The target is a protein known as major exported protein, and the binder is a 68-residue minibinder.

Target sequence: MAVDILLKIDGIKGESVIDGHVDEIDVLAWSWGMTQSGTTHTATGGGAGKVNVSDITFTKLVDIATSDLIKACTSGRHIKKAELFVRKAGGAKPVEYLKITMEEVLVSSYNTGGSNDDLDRVQETLSFNFARFNLEYTQQDSKGGKKGSTKAGWDIAKNKPM

Starting binder sequence: SEERLRRAFDAFEAYVRREPEGLHPFQPPTPERGLFFVGVRDPAAVDVALAAARRQFERFLRRLRARQ

Predicted structure:
């Protein structure tokens, strides 16, 4: 299934021309994970586990956002919000079926991929650390319309739901 | 076992490489809950995305090992 993946970062423009997401960042791929660590073996008895949330990693082509992202990484710039959108590619009315909102964002890493003489554009990889997130999933019916949605949010620094 | 968890991730990685486009969740087969996502728009980026996911997964394995 072909998808579009867009990243919107407060104060940083990209080169996307996708309707509804103009000047956002086109993302080629992303990776993210979280785990629950238990405390059932402590001498004080069991307690609520801690959620360990990884930084989210994005792969994109070098574009107009690259210099701003490098500066944000090297300076430790605080970014108020970033949003990741995943939607079906093509069609007249694409439905965004996954939205991840990240708050209090730091660019925690930046890496370029190599390039060769045959490539016009270079891949780069970046990671975000963030204090809070909200994930919204929108279920689609067999005709691509909205069927319903669910949300989950977490405040990582306070280890509790939003 | 850590080896079984690595084999599960290897199988997930193989599946994503076979059908890269879309959203791919992975839950390791362990009592401790984990959830990992790989999303791919362009198959040319799949290797980089899987490398990042493996790094996240390896960090999870290190936490499991430290608890033993």
């Amino acid at each position: 299934m072909a998808v579009d993946i867009l990243l919107k970062i407060d104060g940083i423009k990209g080169e996307s021309v996708i309707d509804g997401h103009v000047d956002e960042i086109d993302v080629l791929a992303w990776s993210w994970g979280m785990t629950q660590s238990g405390t059932t073996h402590t001498a004080t008895g069991g307690g609520a586990g801690k959620v360990n949330v990884s930084d989210i990693t994005f792969t994109k082509l070098v574009d107009i956002a690259t210099s701003d992202l490098i500066k944000a990484c090297t300076s430790g710039r605080h970014i108020k919000k970033a949003e990741l959108f995943v939607r079906k590619a093509g069609g007249a009315k694409p439905v965004e079926y996954l939205k991840i909102t990240m708050e209090e964002v730091l660019v925690s890493s930046y890496n370029t991929g190599g390039s060769n003489d045959d490539l016009d554009r270079v891949q780069e990889t970046l990671s975000f650390n963030f204090a809070r997130f909200n994930l919204e999933y929108t279920q689609q019916d067999s005709k691509g319309g909205k069927k319903g949605s669910t949300k989950a949010g977490w405040d990582i620094a306070k280890n509790k739901p939003m | 076992s850590e080896e079984r968890l690595r084999r599960a991730f290897d199988a997930f990685e193989a599946y994503v490489r076979r059908e890269p486009e879309g959203l791919h969740p992975f839950q390791p087969p362990t009592p401790e809950r984990g959830l990992f996502f790989v999303g791919v728009r362009d198959p040319a980026a799949v290797d980089v995305a899987l490398a990042a996911a493996r790094r996240q997964f390896e960090r999870f394995l290190r936490r499991l090992r430290a608890r033993q």

The site follows the target's strand from Leu28 to Gln36, taking in neighboring strands and the start of the chain. The binder pairs its second strand with this stretch and lays its second helix alongside. All structures and effects on binding described here come from computation, with no experiment behind them.

What does isoleucine in place of Leu35 do in the binder's second strand? The result is a better predicted binder, and it becomes the best design so far. Both residues make a backbone hydrogen bond with the target's Met34, so the contacts do not explain the gain. Isoleucine branches next to the backbone and generally favors strands, which may steady the pairing.

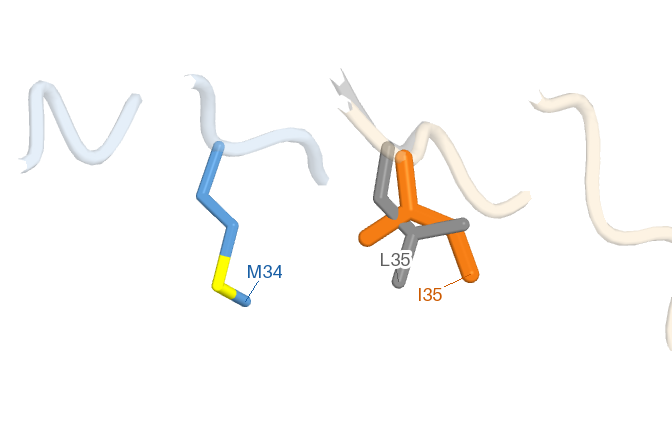
Isoleucine in place of Leu35 near the target's Met34, with the old side chain gray, the new one orange and target residues blue. Throughout, dashed lines are the polar contacts of just the one model drawn; the text follows the consensus of the predictions, so the two can differ.

How does the design fare with arginine in place of Gly34, in the loop before that strand? Predicted affinity falls sharply, and the change is dropped. The glycine only grazes the target's Met34 and Thr35, while the arginine design has no reliable modelled placement. The loop may need glycine's small size or backbone freedom.

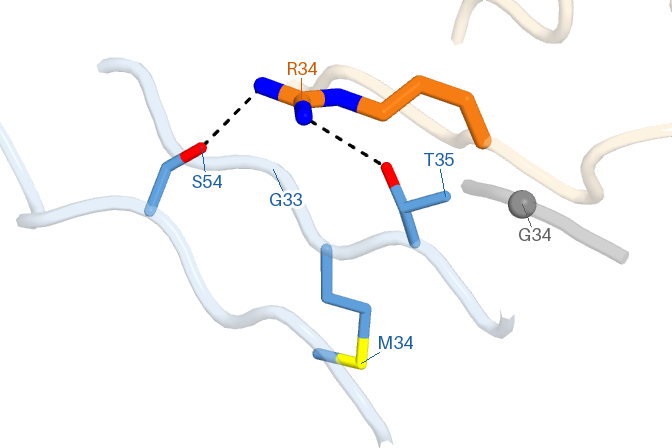
Arginine in place of Gly34, with the target's Gly33, Met34, Thr35 and Ser54.

What about alanine in place of Leu23, in the first strand, with phenylalanine in place of Gln56, in the second helix? The pair is computed to be unfavorable and is not kept. Leucine packs against the target's Trp30 and Leu98, whereas alanine holds no lasting contact. Glutamine hydrogen-bonds to the backbone of the target's Ser31, Trp32 and Asp55. Phenylalanine's ring cannot do that, and instead rests on the target's Gly33, Met34, Thr35 and Ser54. Either loss could be responsible.

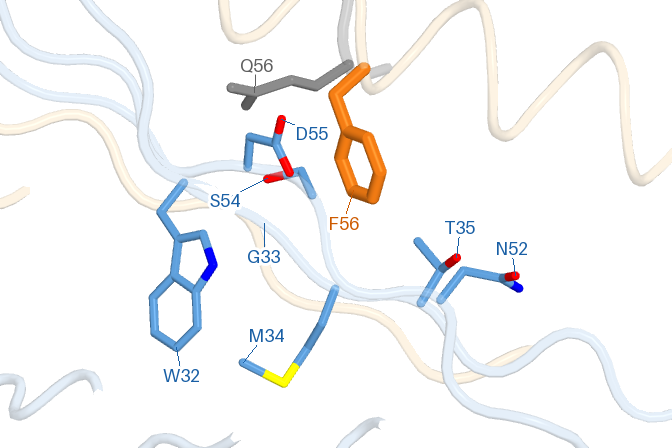
Phenylalanine in place of Gln56, with the target's Trp32 to Thr35, Ser54 and Asp55.

What follows from lysine in place of Gly22, just before the first strand? This is a much poorer predicted binder, so glycine stays. Gly22 makes a backbone hydrogen bond with the target's Met1. With lysine, no trustworthy complex emerges, perhaps because a side chain disturbs this close approach of the two backbones.

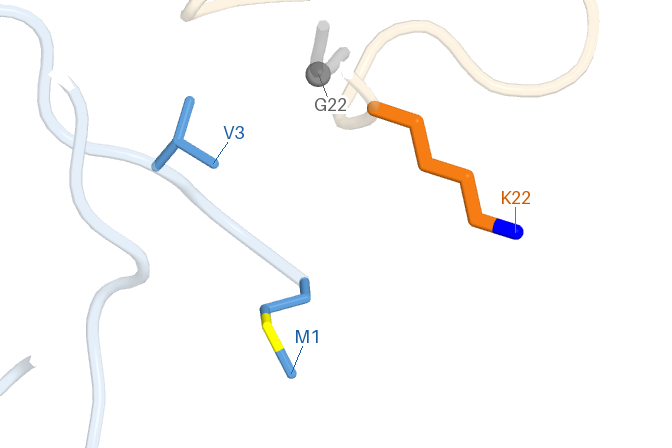
Lysine in place of Gly22, with the target's Met1 and Val3.

How does aspartate in place of Glu21, in the same loop, combine with methionine in place of Arg67, at the end of the second helix? Predicted affinity falls, and neither is retained. Glutamate brushes the target's Met1 and Ala2, and the shorter aspartate only Met1. Methionine packs on the target's Ser37, which arginine merely skims. Meanwhile the binder's Gln56 loses its hydrogen bond to the target's Trp32 backbone, which may outweigh the new packing.

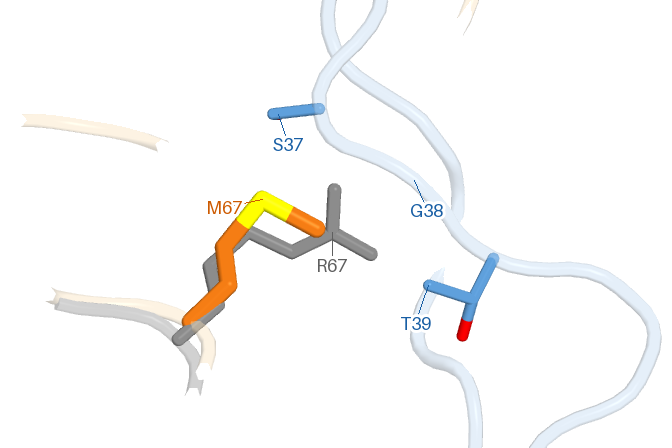
Methionine in place of Arg67, with the target's Ser37, Gly38 and Thr39.

And glycine in place of Ala52 with isoleucine in place of Arg67, both in the second helix? This step gives a poorer predicted binder and is set aside. Alanine's methyl group sits against the target's Thr57, a contact glycine loses, and isoleucine hardly reaches the target's Ser37. The target's Ser31 also loses a hydrogen bond from the binder's Ala49 and packing from its Gln56. Glycine tends to loosen helices, though its share of the loss is not isolated.

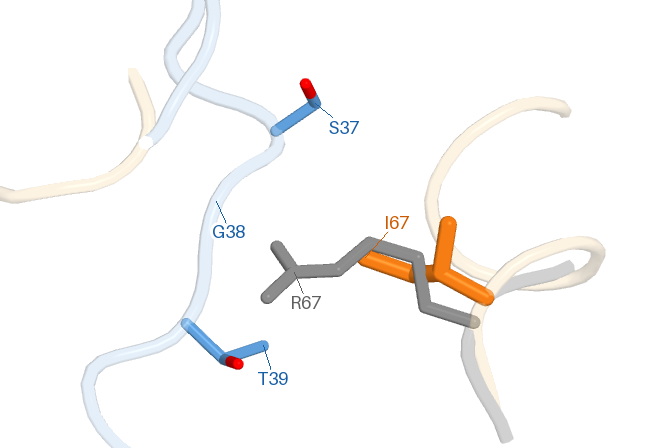
Isoleucine in place of Arg67, with the target's Ser37, Gly38 and Thr39.

What happens along that helix with leucine in place of Ala44 and valine in place of Phe60? Together they are computed to be unfavorable, and both are discarded. Leucine makes only glancing contact with the target's Leu119 and Gln123, while valine still packs on the target's Thr35, as phenylalanine does. The binder's Gln56 loses its packing on the target's Ser31 and its bond to the Trp32 backbone, suggesting that the helix sits differently.

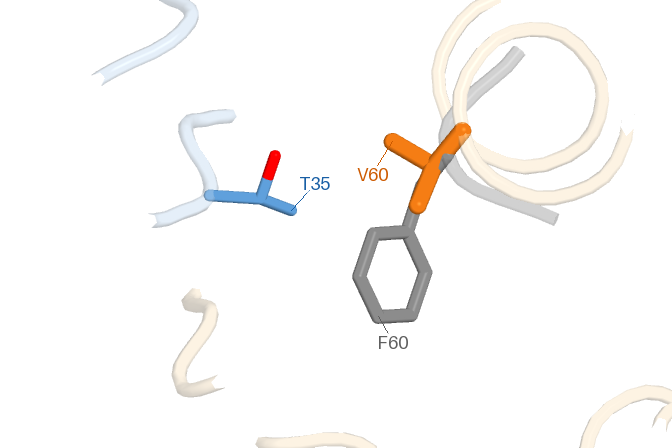
Valine in place of Phe60, with the target's Thr35.

Back in the loop before the second strand, what does valine in place of Gly34 do? Predicted affinity falls, so the glycine remains. Valine packs on the target's Thr35, but the binder's Phe36 loses its own contact there, and the binder's Ala49 and Gln56 lose hydrogen bonds to the target's Ser31. Taken with the arginine result, this suggests that a side chain here upsets the surrounding fit.

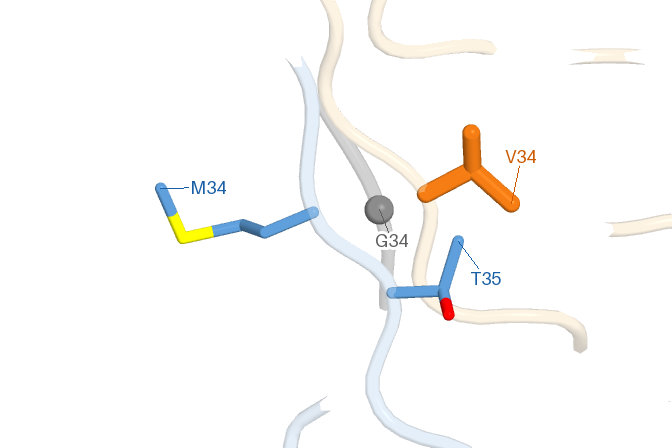
Valine in place of Gly34, with the target's Met34 and Thr35.

What is the effect of glutamate in place of Gly22? The change is computed to be strongly unfavorable and is left behind. Glutamate packs on the target's Val3, Val86 and Tyr97 and hydrogen-bonds to Tyr97, but the backbone bond to Met1 disappears. The binder's Ala49 and Gln56 also lose contacts with the target's Ser31 and Trp32. Since both charges fare badly here, having a side chain at all is the likelier problem.

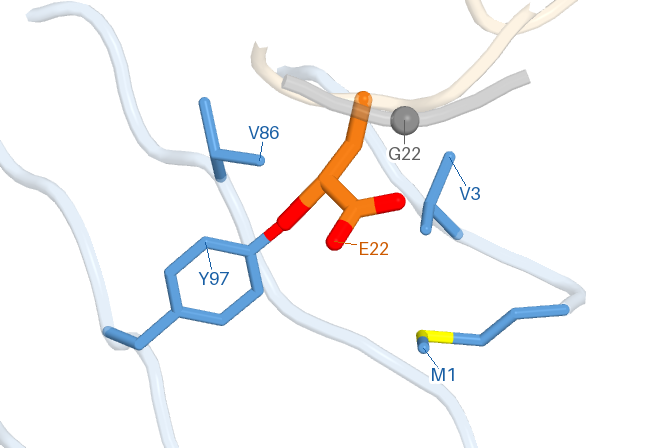
Glutamate in place of Gly22, with the target's Met1, Val3, Val86 and Tyr97.

What comes of alanine in place of Arg41, in the loop after the second strand? Predicted affinity rises, making this the best design so far. Like arginine, alanine packs on the target's Val3, Ile5 and Leu28 and makes a backbone hydrogen bond with Leu28. The contacts alone show no reason for the gain, but a methyl group may satisfy this hydrophobic patch without bringing along a flexible, charged chain.

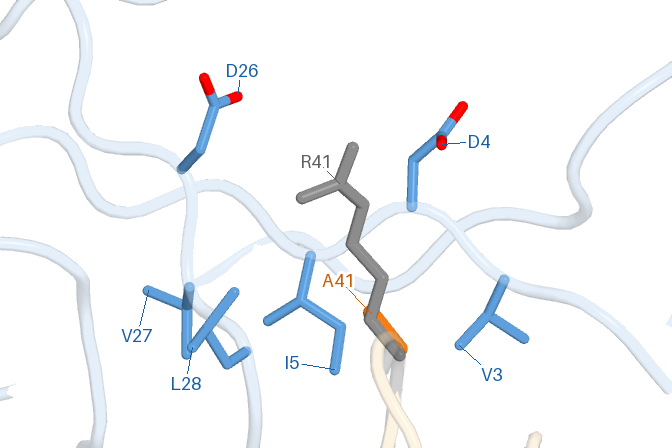
Alanine in place of Arg41, with the target's Val3, Ile5, Val27 and Leu28.

What if arginine returns in place of Ala41, alongside asparagine in place of Gln56? The design is a poorer predicted binder and goes no further. Contacts at position 41 are unchanged, though the previous step favors alanine there. Asparagine, one carbon shorter than glutamine, hydrogen-bonds to the target's Ser54 instead of the backbone of Ser31, Trp32 and Asp55. The binder's Phe37 and Ala53 gain bonds to the target's Ser31 as its Ala49 loses one, a rearrangement that apparently does not compensate.

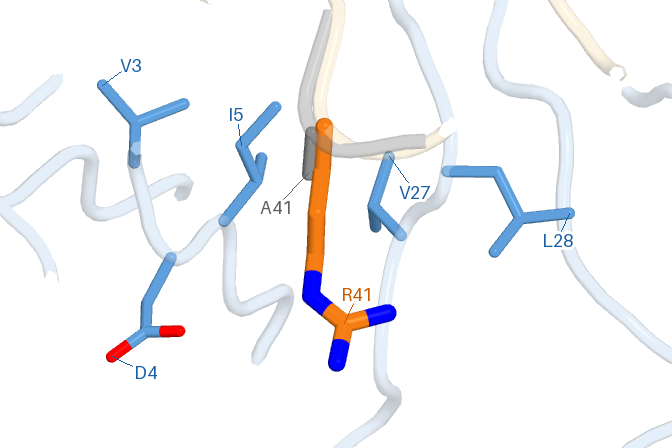
Arginine in place of Ala41, with the target's Val3, Ile5, Val27 and Leu28.

How does proline in place of Ala41 go with valine in place of Phe60? Predicted affinity falls steeply, and neither is adopted. The complex can no longer be modelled with confidence. Proline lacks a backbone NH and restricts the chain, so it could disrupt the hydrogen bonding with the target's Leu28. It is the likelier cause, since an earlier design carrying Val60 stays docked, but this step does not separate the two.

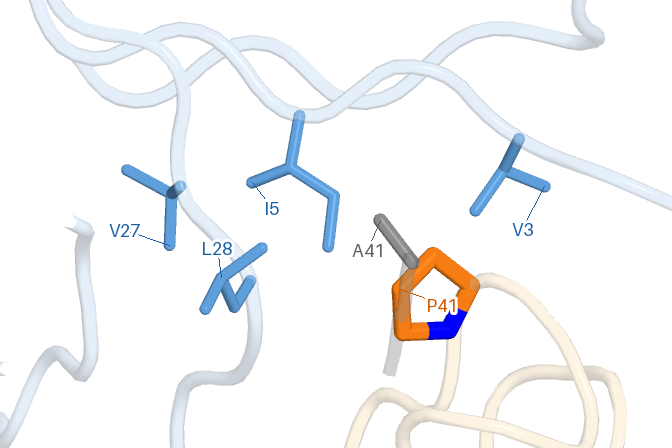
Proline in place of Ala41, with the target's Val3, Ile5, Val27 and Leu28.

What does proline in place of Glu21 bring to the loop before the first strand? Predicted affinity is essentially unchanged, and the best design so far keeps glutamate. Glutamate packs on the target's Ala2, while proline only lightly meets Met1 and Ala2. That packing seems to count for little, or proline's stiffness may offset its loss.

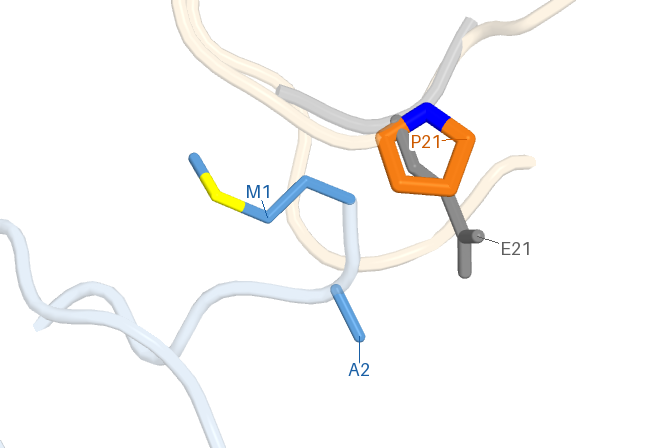
Proline in place of Glu21, with the target's Met1 and Ala2.

How about isoleucine in place of Ala41? It yields a far poorer predicted binder, so alanine stays. No dependable binding position is found, even though isoleucine might seem suited to the target's Val3, Ile5 and Leu28. Because the longer arginine is accommodated, the trouble is probably bulk close to the backbone, a feature proline shares.

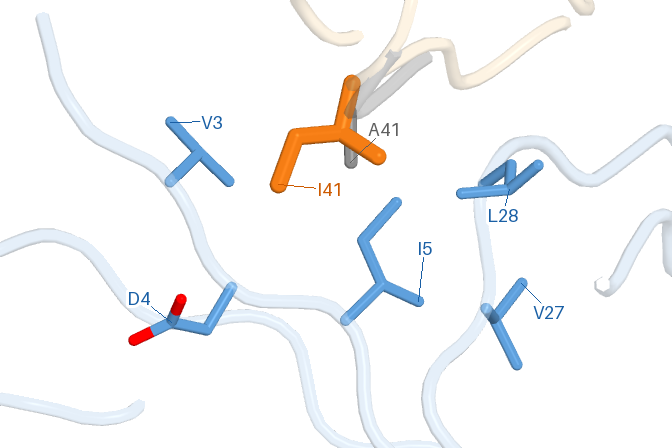
Isoleucine in place of Ala41, with the target's Val3, Ile5, Val27 and Leu28.

What results from tryptophan in place of Gly22 with threonine in place of Gln56? The combination is computed to be highly unfavorable and is dropped. Tryptophan packs on the target's Val3, Val86 and Leu98, but the backbone bond to Met1 is gone, and the binder's Leu23 loses contact with the target's Leu98. Threonine scarcely reaches the target's Gly33 and Ser54 and makes none of glutamine's hydrogen bonds. Both changes plausibly contribute.

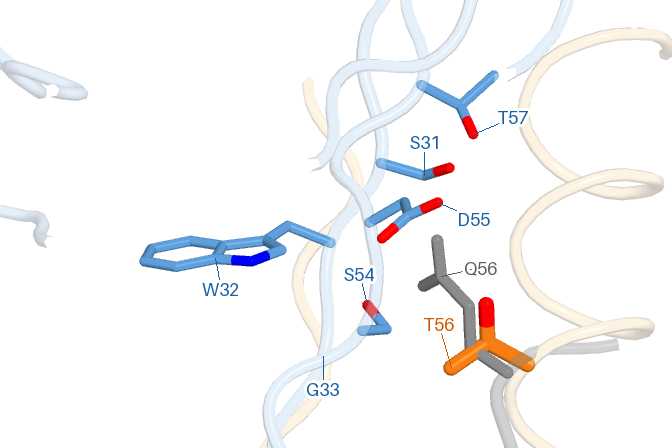
Threonine in place of Gln56, with the target's Ser31 to Gly33, Ser54, Asp55 and Thr57.

What do glycine in place of Arg33, in the loop before the second strand, and serine in place of Ala44, in the second helix, do together? They make a better predicted binder, which becomes the best design so far. Serine's hydroxyl can reach a polar partner, and the residue hydrogen-bonds to the target's Gln123, which alanine only grazes. Glycine gives up arginine's backbone bond with the target's Gln36 but may relax the loop. Neither change is tested alone, so the credit belongs to the pair.

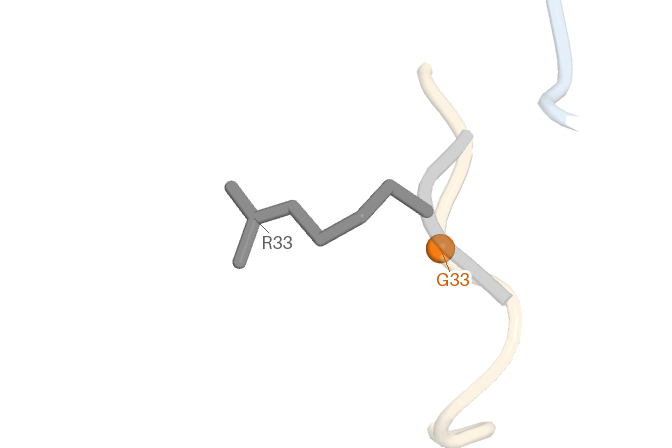
Glycine in place of Arg33, with no target residue close enough to be drawn.

What happens with lysine in place of Phe37, in the second strand? Predicted affinity falls, and phenylalanine is retained. Its ring packs on the target's Trp30 and Trp32. Lysine keeps the Trp30 contact and the backbone bond with Trp32 but no longer packs on Trp32, suggesting that a broad, nonpolar ring suits these tryptophans better.

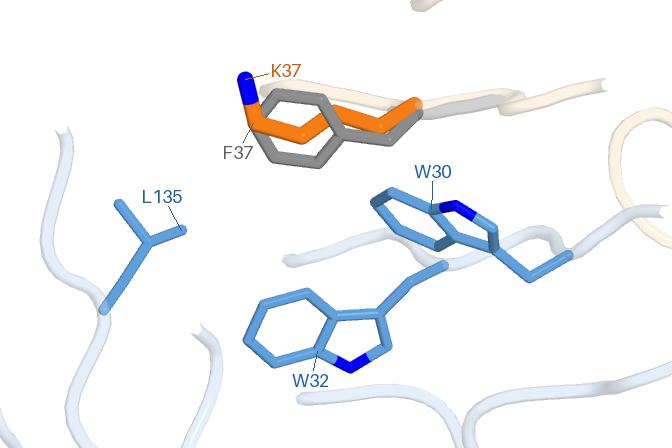
Lysine in place of Phe37, with the target's Trp30, Trp32 and Leu135.

The best design overall carries glycine in place of Arg33, isoleucine in place of Leu35, alanine in place of Arg41 and serine in place of Ala44. It is a far better predicted binder than the starting design, and its interface is modelled with confidence.

Final binder sequence: SEERLRRAFDAFEAYVRREPEGLHPFQPPTPEGGIFFVGVADPSAVDVALAAARRQFERFLRRLRARQ

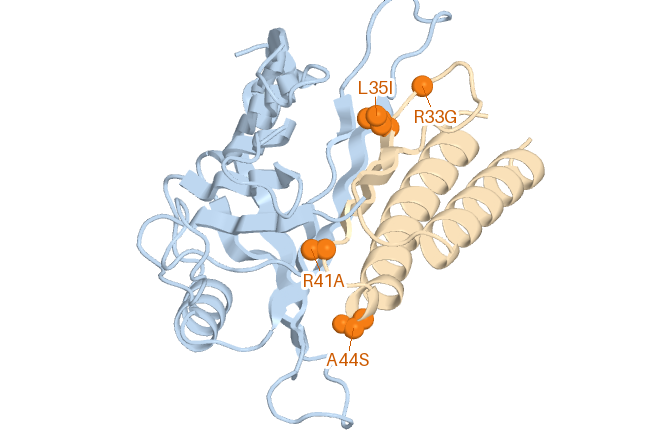
The whole final complex, with the target pale blue, the binder pale orange and side chains that differ from the start as orange spheres.

So what does this target want from a binder? The predictions favor backbone pairing from binder positions 35, 37, 39 and 41 to the target's Met34, Trp32, Trp30 and Leu28. They favor isoleucine at 35, an aromatic ring at 37 against the two tryptophans, and small alanine at 41 against the target's Val3, Ile5 and Leu28. The binder's Leu23 adds hydrophobic packing on the target's Trp30, Tyr97 and Leu98, and its Asp42 forms a salt bridge with the target's Arg121.

Along the helix, the favored design has serine at 44 for the target's Gln123, alanine at 52 against its Thr57, phenylalanine at 60 against its Thr35, and glutamine at 56, long and polar enough to reach the target's backbone. These preferences are less certain, because each comes from paired changes.

The predictions argue against replacing the binder's Gly22 or Gly34, against crowding the backbone at 41, and against trading away Gln56's hydrogen bonds. Here, new side-chain contacts that displace existing hydrogen bonds repeatedly go with lower predicted affinity.